# A nanobody against OmpA from Myroides guanonis

The target was outer membrane protein OmpA from Myroides guanonis, possibly only part of the full protein, and the binder was a 113-residue nanobody.

Target sequence: MKQLQQVIATLFVLVTTMVSAQGPSVTLKGKVYDKESQEGIEQAEIRLYDNKGSVLTTVITNSIGEYQLELESEEKRFKVEAKAKDYNQAEVLIDKSKQGLVVDFGLYRQVLPIEKSHLPTIYFDFDSSFLTEKAKEELKQVVSFMNTNPTVKVRVNAHTDTRGSSDYNDWLSSRRAARVKKWLIENGGIEKERIEELYFGKTQLSNSCKDGILCSKEQHQENRRCDFEIVTR

Starting design: QVQLQESGGGLVQPGGSLRLSCAASGTGSFGYNVGWYRQAPGKERELVASITDDFAIVYAESVEGRFTISRDNVKNTLYLQMNSLKPEDTAMYYCRDMRRKSWGQGTQVTVSS

The predicted pose of the binder on its target:
């Protein structure tokens, strides 16, 4: 009686071990973290895309920034994208692997939007490369912007009006650029590697006051300037 | 044309550490996605680790927690810190810029007692 019941139970256990195969899968796991603080980012979104740009799966990170997903695709390449509120997004292409992969994302917090109209143009007096008090006030805005955006590099573009020779104006515009750069370094504390300087003499006017045209003092003033280009990355 | 030069390989005992370096020279810098591959005798090259310019980092699971990839874009150099080395880590290690099909000369890592 005991032996017959044990035989039936053994056969029942053997019948229940059949498992439907769903094909091989590869584990993809990792962390999403704040690059500056090194702390995990909760509720970051991880999206997996195929090579055609279709979303295969989406998961979110736990309270310490960890995630895991199973990859059950025959595709050879995938894109993994990480997004989190108030952070820049990141992505990476990965090739199909026989072993599991660990994919970590160090995200930077979004900074204020960078717009070229946000940086002022500064102006110079006739035949001068010295910074006016108004120019110094406007350069403080450039310093504030660069401190708020510590990875940003700027290009200082210096110009003259048309009066005088091209050689003289090349020299004068070069001095204007150099003094702006020096002021940003010495008074703004900006690293020199974050500032490029260019000079154009009278070759890039902001108006129609080229040689041979009669122009007002105000029109010439518009050309005695430095403007700024944002050079990121 | 970017030229890649690996260094830092050698013979080390199990449990030891090595730091691999890859310097990029020539015209330009490392691309957006750069990494380390390895090839053991009789095996295919496999990804060890990669890092993008915005710090998406990929590791093979076999090296998780033991290896750390990093890049210095100012020095134009890629690093692989290898800790807790095992005999299975014995391979030729290659630096790669992922947008290029060319490979460096490699640096040999041998883990044996």
């Amino acid at each position: 009686m005991k032996q017959l019941q044990q035989v039936i139970a053994t056969l029942f256990v053997l019948v229940t071990t059949m498992v439907s195969a769903q094909g091989p899968s590869v584990t993809l796991k990792g962390k999403v973290y704040d690059k500056e603080s090194q702390e995990g980012i909760e509720q970051a979104e991880i999206r997996l895309y195929d090579n055609k740009g279709s979303v295969l799966t989406t998961v979110i990170t736990n309270s310490i920034g960890e995630y895991q997903l199973e990859l059950e695709s025959e595709e050879k390449r995938f894109k993994v994208e990480a997004k989190a509120k108030d952070y820049n997004q990141a992505e990476v292409l990965i090739d199909k692997s026989k072993q599991g992969l660990v994919v970590d994302f160090g995200l930077y917090r979004q900074v204020l939007p960078i717009e070229k109209s946000h940086l002022p143009t500064i102006y110079f007096d006739f035949d001068s490369s010295f910074l006016t008090e108004k120019a110094k006030e406007e350069l403080k805005q450039v310093v504030s912007f660069m401190n708020t955006n510590p990875t940003v590099k700027v290009r200082v573009n210096a110009h003259t009006d048309t009066r005088g020779s091209s050689d003289y104006n090349d020299w004068l515009s070069s001095r204007r650029a150099a003094r702006v750069k020096k002021w940003l370094i010495e008074n703004g504390g900006i690293e020199k590697e974050r500032i490029e300087e260019l000079y154009f003499g009278k070759t890039q006017l902001s108006n129609s006051c080229k040689d041979g045209i009669l122009c007002s003092k105000e029109q010439h003033q518009e050309n005695r300037r430095c403007d700024f280009e944002i050079v990121t990355r | 044309q970017v030229q890649l030069q690996e260094s830092g390989g050698g013979l080390v005992q199990p449990g030891g550490s090595l730091r691999l370096s890859c310097a990029a020279s020539g015209t330009g810098s490392f691309g957006y996605n750069v990494g380390w591959y390895r090839q053991a005798p009789g095996k295919e090259r496999e990804l060890v680790a990669s890092i993008t310019d915005d710090f998406a980092i990929v590791y093979a699971e076999s090296v998780e927690g033991r290896f750390t990839i990093s890049r210095d874009n100012v020095k134009n150099t890629l690093y692989l810190q290898m800790n807790s080395l095992k005999p299975e880590d014995t391979a030729m290690y290659y630096c790669r810029d992922m947008r290029r099909k060319s490979w460096g000369q490699g640096t040999q890592v041998t883990v044996s007692s």

Numbering runs sequentially along each chain and follows no antibody scheme. All structures were modelled, and every outcome came from comparing those models rather than from measurement.

The starting design lay along a target strand, with binder F55, I57, Y59 and E61 making backbone hydrogen bonds to target G106, D104, V102 and G100, respectively. In CDR2, T52, A56 and V58 covered a hydrophobic patch formed by target V92, I94, V103 and F105. Framework residues E46 and S62 hydrogen-bonded to target Q99, while E61 and E64 formed salt bridges with target K29.

## N33I

N33I, in CDR1, was predicted to bind far worse than the starting design. The asparagine had only grazed target V92 and L93. Isoleucine might seem a natural partner for them, but the variant could not be placed reliably on the target, leaving the cause unclear.

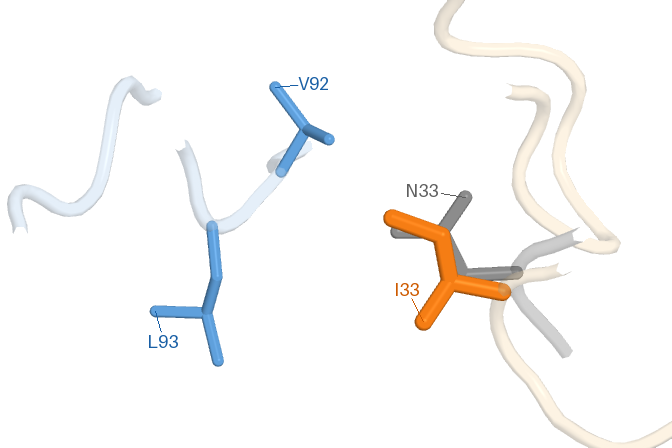
N33I beside target V92 and L93, with the old side chain gray, the new one orange and target residues blue. Throughout, dashed lines are the polar contacts of just the one model drawn; the text follows the consensus of the predictions, so the two can differ.

## Y59R

Y59R, in CDR2, was predicted to boost binding greatly. Tyrosine had contributed only its backbone hydrogen bond to target V102. Arginine kept that bond, rested against V102 and formed a salt bridge with target D104. Its long stem and charged tip probably suited these neighbouring nonpolar and acidic side chains. This variant became the current lead.

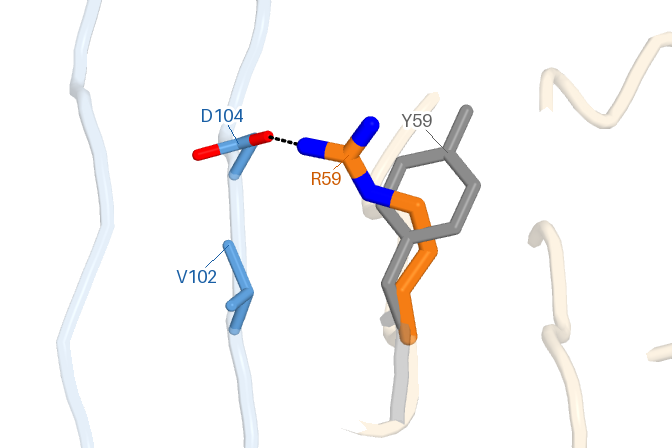
Y59R with target V102 and D104.

## N33Q+F55M+V58H

With N33Q+F55M+V58H, predicted affinity was far lower, and no dependable binding geometry emerged. In the current lead, binder N33 grazed target V92 and L93, F55 touched target K35 and Y108, and V58 nestled among target V92, I94, L101 and V103. A larger, polar histidine may have fitted that hydrophobic site poorly, but the three effects could not be separated.

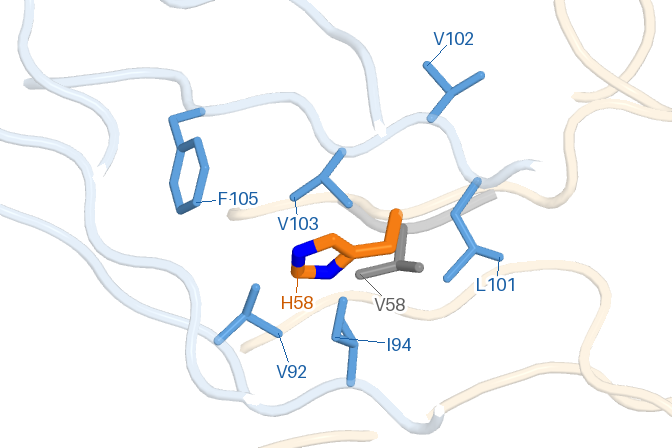
V58H, laid onto the earlier pose, among target V92, I94, L101, V102, V103 and F105.

## T52S+F55Y+R59S

T52S+F55Y+R59S, all in CDR2, left predicted affinity about the same. Binder S59 kept the backbone bond to target V102 but gave up the side-chain contacts with V102 and D104. In a shifted pose, S52 hydrogen-bonded to the backbone of target E91, and Y55 traded target K35 for A90 and a backbone bond with G106.

Binder N33 and Y37 also gained hydrogen bonds, while Y32 lost its bond and E64 its salt bridge. The gains may have offset the loss of arginine. The current lead was retained.

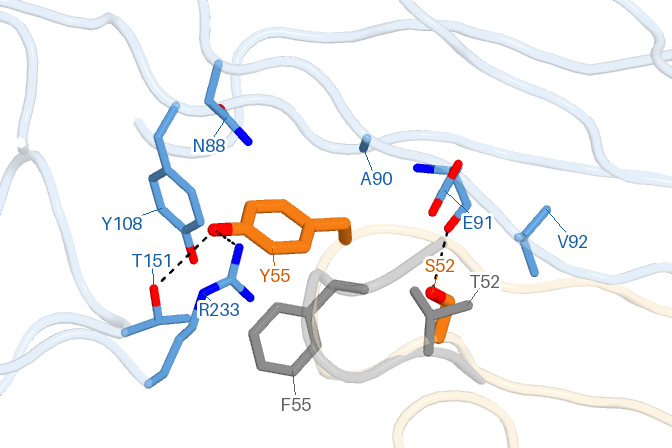
F55Y and T52S in the new pose, with target residues including A90, E91, V92 and Y108.

## R59I

R59I alone was predicted to diminish binding sharply. The backbone bond to target V102 survived, but isoleucine neither leaned on that residue nor paired with target D104. Binder F55 also left target K35 and Y108, and E64 lost target K29. With no compensating contacts, removing arginine appeared costly.

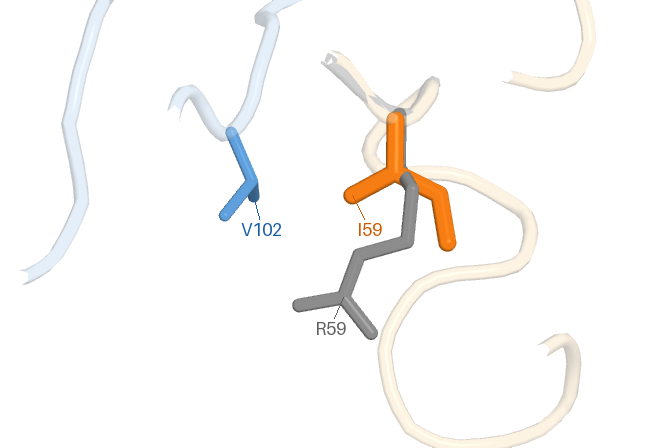
R59I beside target V102, with the old binder laid onto the new pose.

## I57L+V58I+R59L

I57L+V58I+R59L was predicted to bind much worse. These consecutive CDR2 residues had supplied backbone pairing, hydrophobic packing and the salt bridge to target D104. The variant had no trustworthy pose, so although leucine could not have preserved the salt bridge, no single replacement could be blamed.

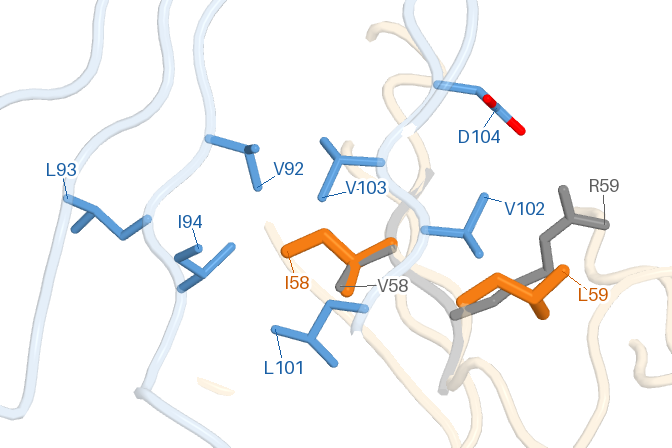
V58I and R59L, laid onto the earlier pose, near target V92 to I94 and L101 to D104.

## A56S

For A56S, in CDR2, predicted affinity was lower. Alanine had touched target V92 and F105, whereas the more polar serine kept only F105. The pose shifted, costing binder F55 its contacts with target K35 and Y108, and E64 its salt bridge. New hydrogen bonds from binder N33 and Y37 apparently did not compensate, and binder R96 moved near the like-charged target R77.

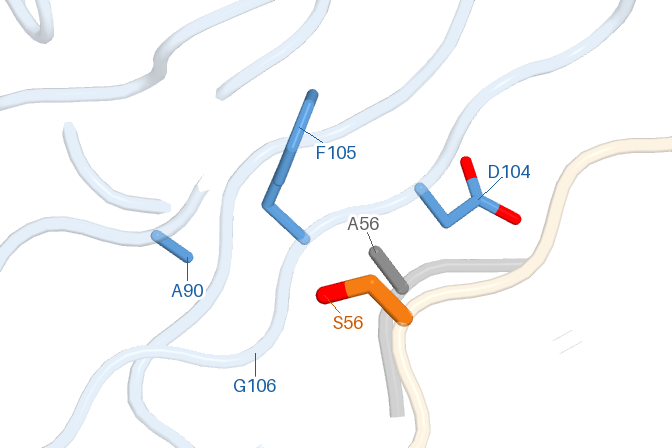
A56S in the new pose, with target A90, D104, F105 and G106.

## N33Q

N33Q by itself was predicted to bind better. Longer than asparagine by a methylene, glutamine settled against target V92 and L93 and hydrogen-bonded to the L93 backbone. Extra reach with a polar tip probably explained the fit, since an isoleucine side chain could offer no such bond.

Binder Y37 and R96 also engaged target D95, through a hydrogen bond and a salt bridge, although R96 approached target R77. Binder F55, A56 and R59 lost some packing. N33Q joined Y59R in the current lead, showing that glutamine alone did not account for the earlier N33Q+F55M+V58H result.

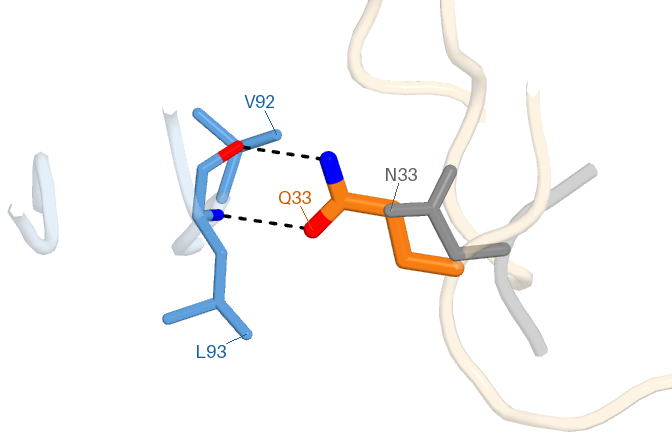
N33Q with target V92 and L93.

## F55D

F55D was predicted to leave binding essentially unchanged. Phenylalanine now only brushed target K35, whereas aspartate lay against it and formed a salt bridge. Binder A56 also regained target V92. Exposed salt bridges often yield little because both charges must shed water, which may have applied here. The replacement was not kept at this stage.

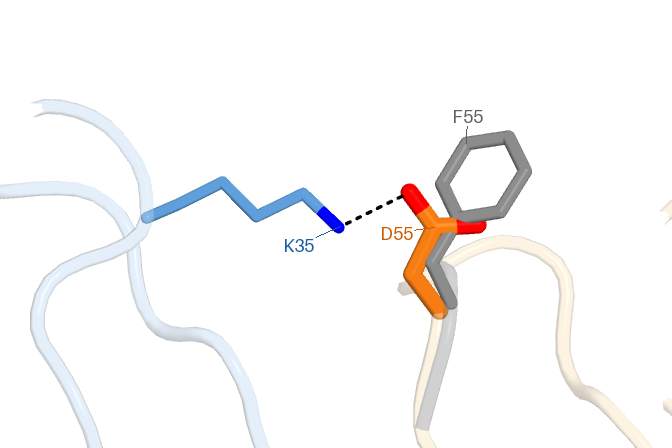
F55D facing target K35.

## Y32P+R59V+R96S

Y32P+R59V+R96S was predicted to diminish binding. In CDR1, proline lost the tyrosine's hydrogen bond to the target E91 backbone. Valine lost the salt bridge to target D104, and in CDR3 serine removed both the repulsion from target R77 and the attraction to D95. The pose shifted, and new contacts from binder Y37 and V58 seemed insufficient to cover the combined losses.

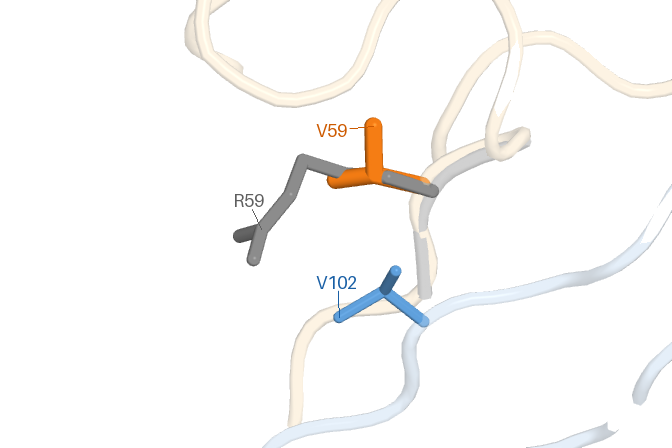
R59V beside target V102, with the old binder laid onto the new pose.

## Y32H+F55D+M98F

With Y32H+F55D+M98F, predicted affinity was higher. Binder H32 barely reached target E91, giving up the tyrosine's hydrogen bond. D55 again paired with target K35, and A56 regained target V92. In CDR3, a backbone hydrogen bond from M98 to target R77 gave way to packing of F98 against target L93.

Because F55D alone had been neutral, the gain probably required one or both of the other replacements, plausibly through the new hydrophobic contact. All three entered the current lead.

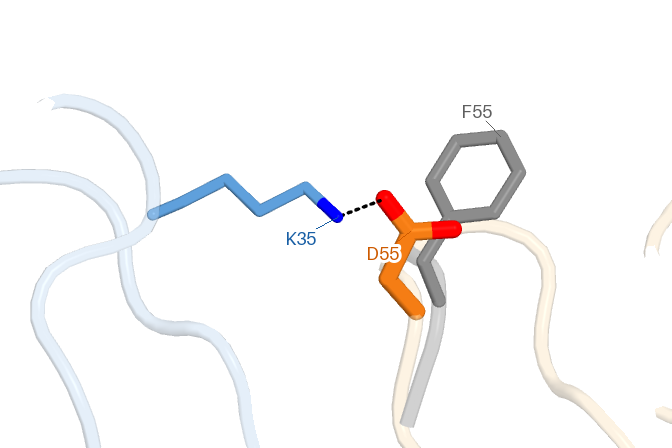
F55D and target K35, with the old binder laid onto the new pose.

## D53F

D53F, in CDR2, made little difference to predicted affinity. The pose shifted, but neither aspartate nor phenylalanine held a lasting contact with the target, suggesting that this position contributed little. The current lead stood.

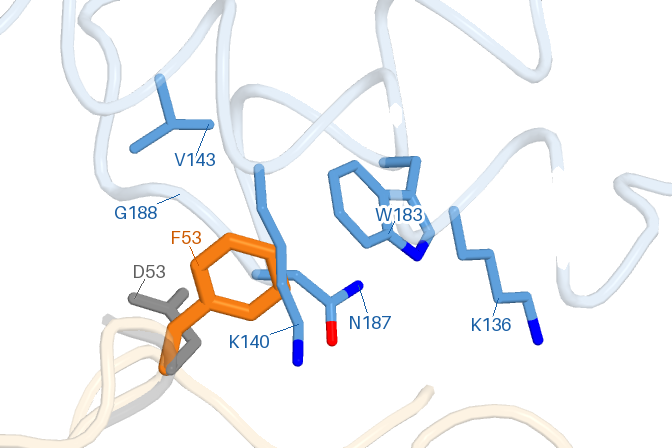
D53F in the new pose, with target residues including K136, K140 and W183.

## Q33F+D53Y+R100K

Q33F+D53Y+R100K was predicted to bind far worse. Binder F33 still touched target V92 and L93 but lacked the hydrogen bond to the L93 backbone. The pose moved, separating binder A56 from V92 and F98 from L93. Binder positions 53 and 100 made no persistent contacts before or after, so Q33F was the likeliest cause, though it was not tested alone.

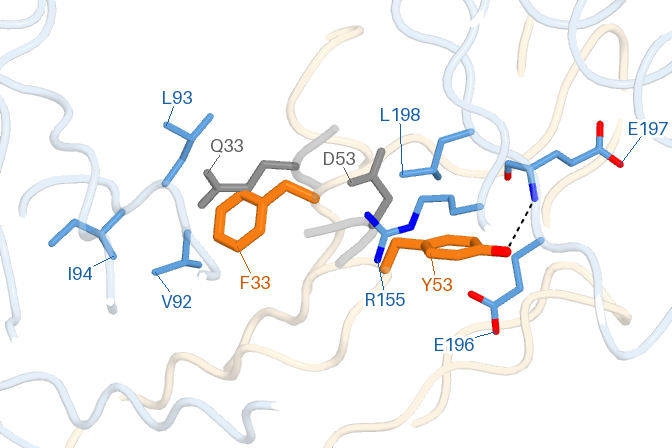
Q33F and D53Y, with target residues including V92, L93, R155 and E197.

## A56S

This time, A56S was predicted to bind about as well as the current lead. Serine again kept target F105 and lost V92, and binder T52 lost V92 too. The pose held, however, so the cost of serine seemed to depend on the rest of the interface. Alanine was retained.

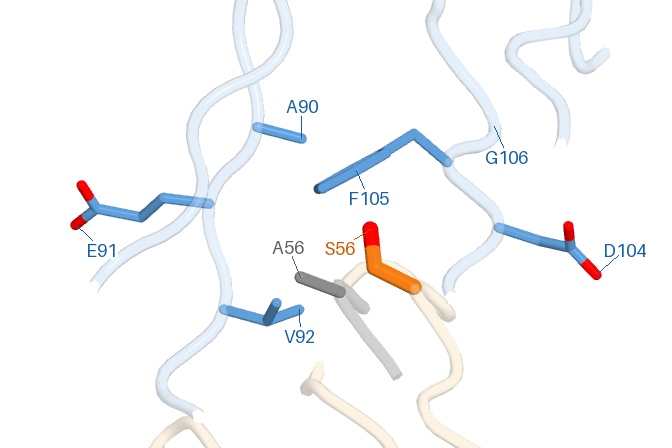
A56S with target residues including V92 and F105.

## T27S+F30A+V58P

T27S+F30A+V58P was predicted to diminish binding greatly. Neither CDR1 position had a stable target contact before or after. Binder P58 still covered target V92, I94 and V103, and R59 and E61 gained packing. However, I57 lost its backbone bond to target D104, and A60 and S62 lost contacts with target Q99. Proline may have distorted the paired strand, although F30A could also have disturbed the binder's own structure.

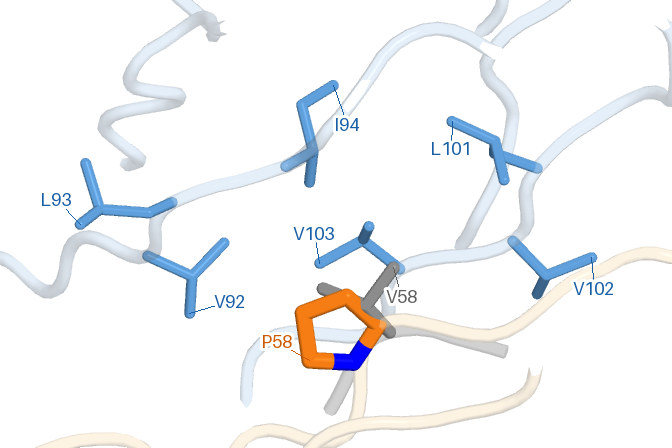
V58P with target V92 to I94 and L101 to V103.

## I57P

I57P, in CDR2, was predicted to bind worse. Proline kept a backbone bond with target D104, necessarily through its carbonyl, and added packing there. Yet binder D55 lost its packing against target K35, and A56 left target V92 and F105. The rigid ring probably displaced its neighbours, and the replacement was dropped.

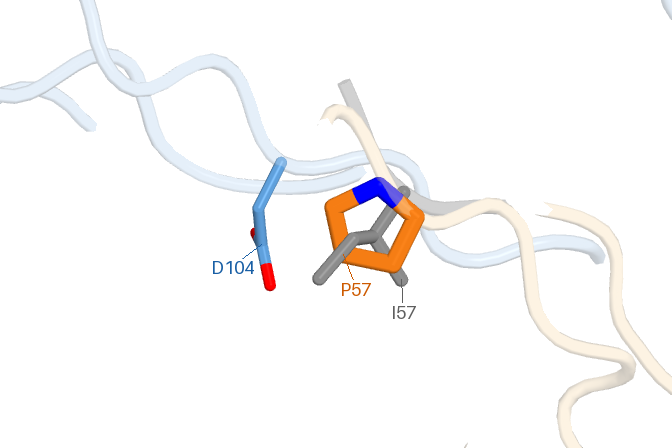
I57P beside target D104.

## The final design and what the target favors

The best design carried Y32H+N33Q+F55D+Y59R+M98F. Its interface was modelled with confidence, and it was predicted to bind far better than the starting design.

Final design: QVQLQESGGGLVQPGGSLRLSCAASGTGSFGHQVGWYRQAPGKERELVASITDDDAIVRAESVEGRFTISRDNVKNTLYLQMNSLKPEDTAMYYCRDFRRKSWGQGTQVTVSS

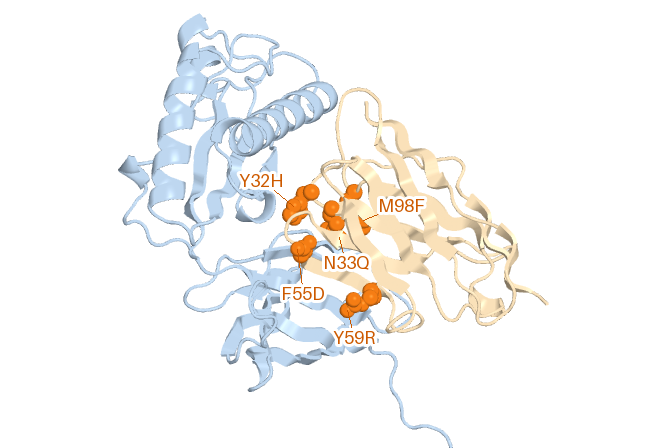
The final complex, with the target pale blue, the binder pale orange and the replaced side chains as orange spheres.

The predictions favored a binder whose residues 57, 59 and 61 paired their backbones with target D104, V102 and G100, with compact A56 and V58 covering the hydrophobic patch and framework residues holding target K29, D95 and Q99. The clearest preferences were for long side chains with polar tips: arginine at binder position 59 to reach target D104, and glutamine at 33 to bond with the target L93 backbone.

Phenylalanine at binder position 98 suited target L93, although its benefit was never isolated. Aspartate at 55 complemented target K35 but was neutral alone, and position 53 tolerated a large change.

The predictions argued against hydrophobic replacements at binder positions 33 and 59 and against proline in the paired strand. Serine at 56 was neutral at best, and every variant that replaced V58 fared far worse, though always with other replacements present.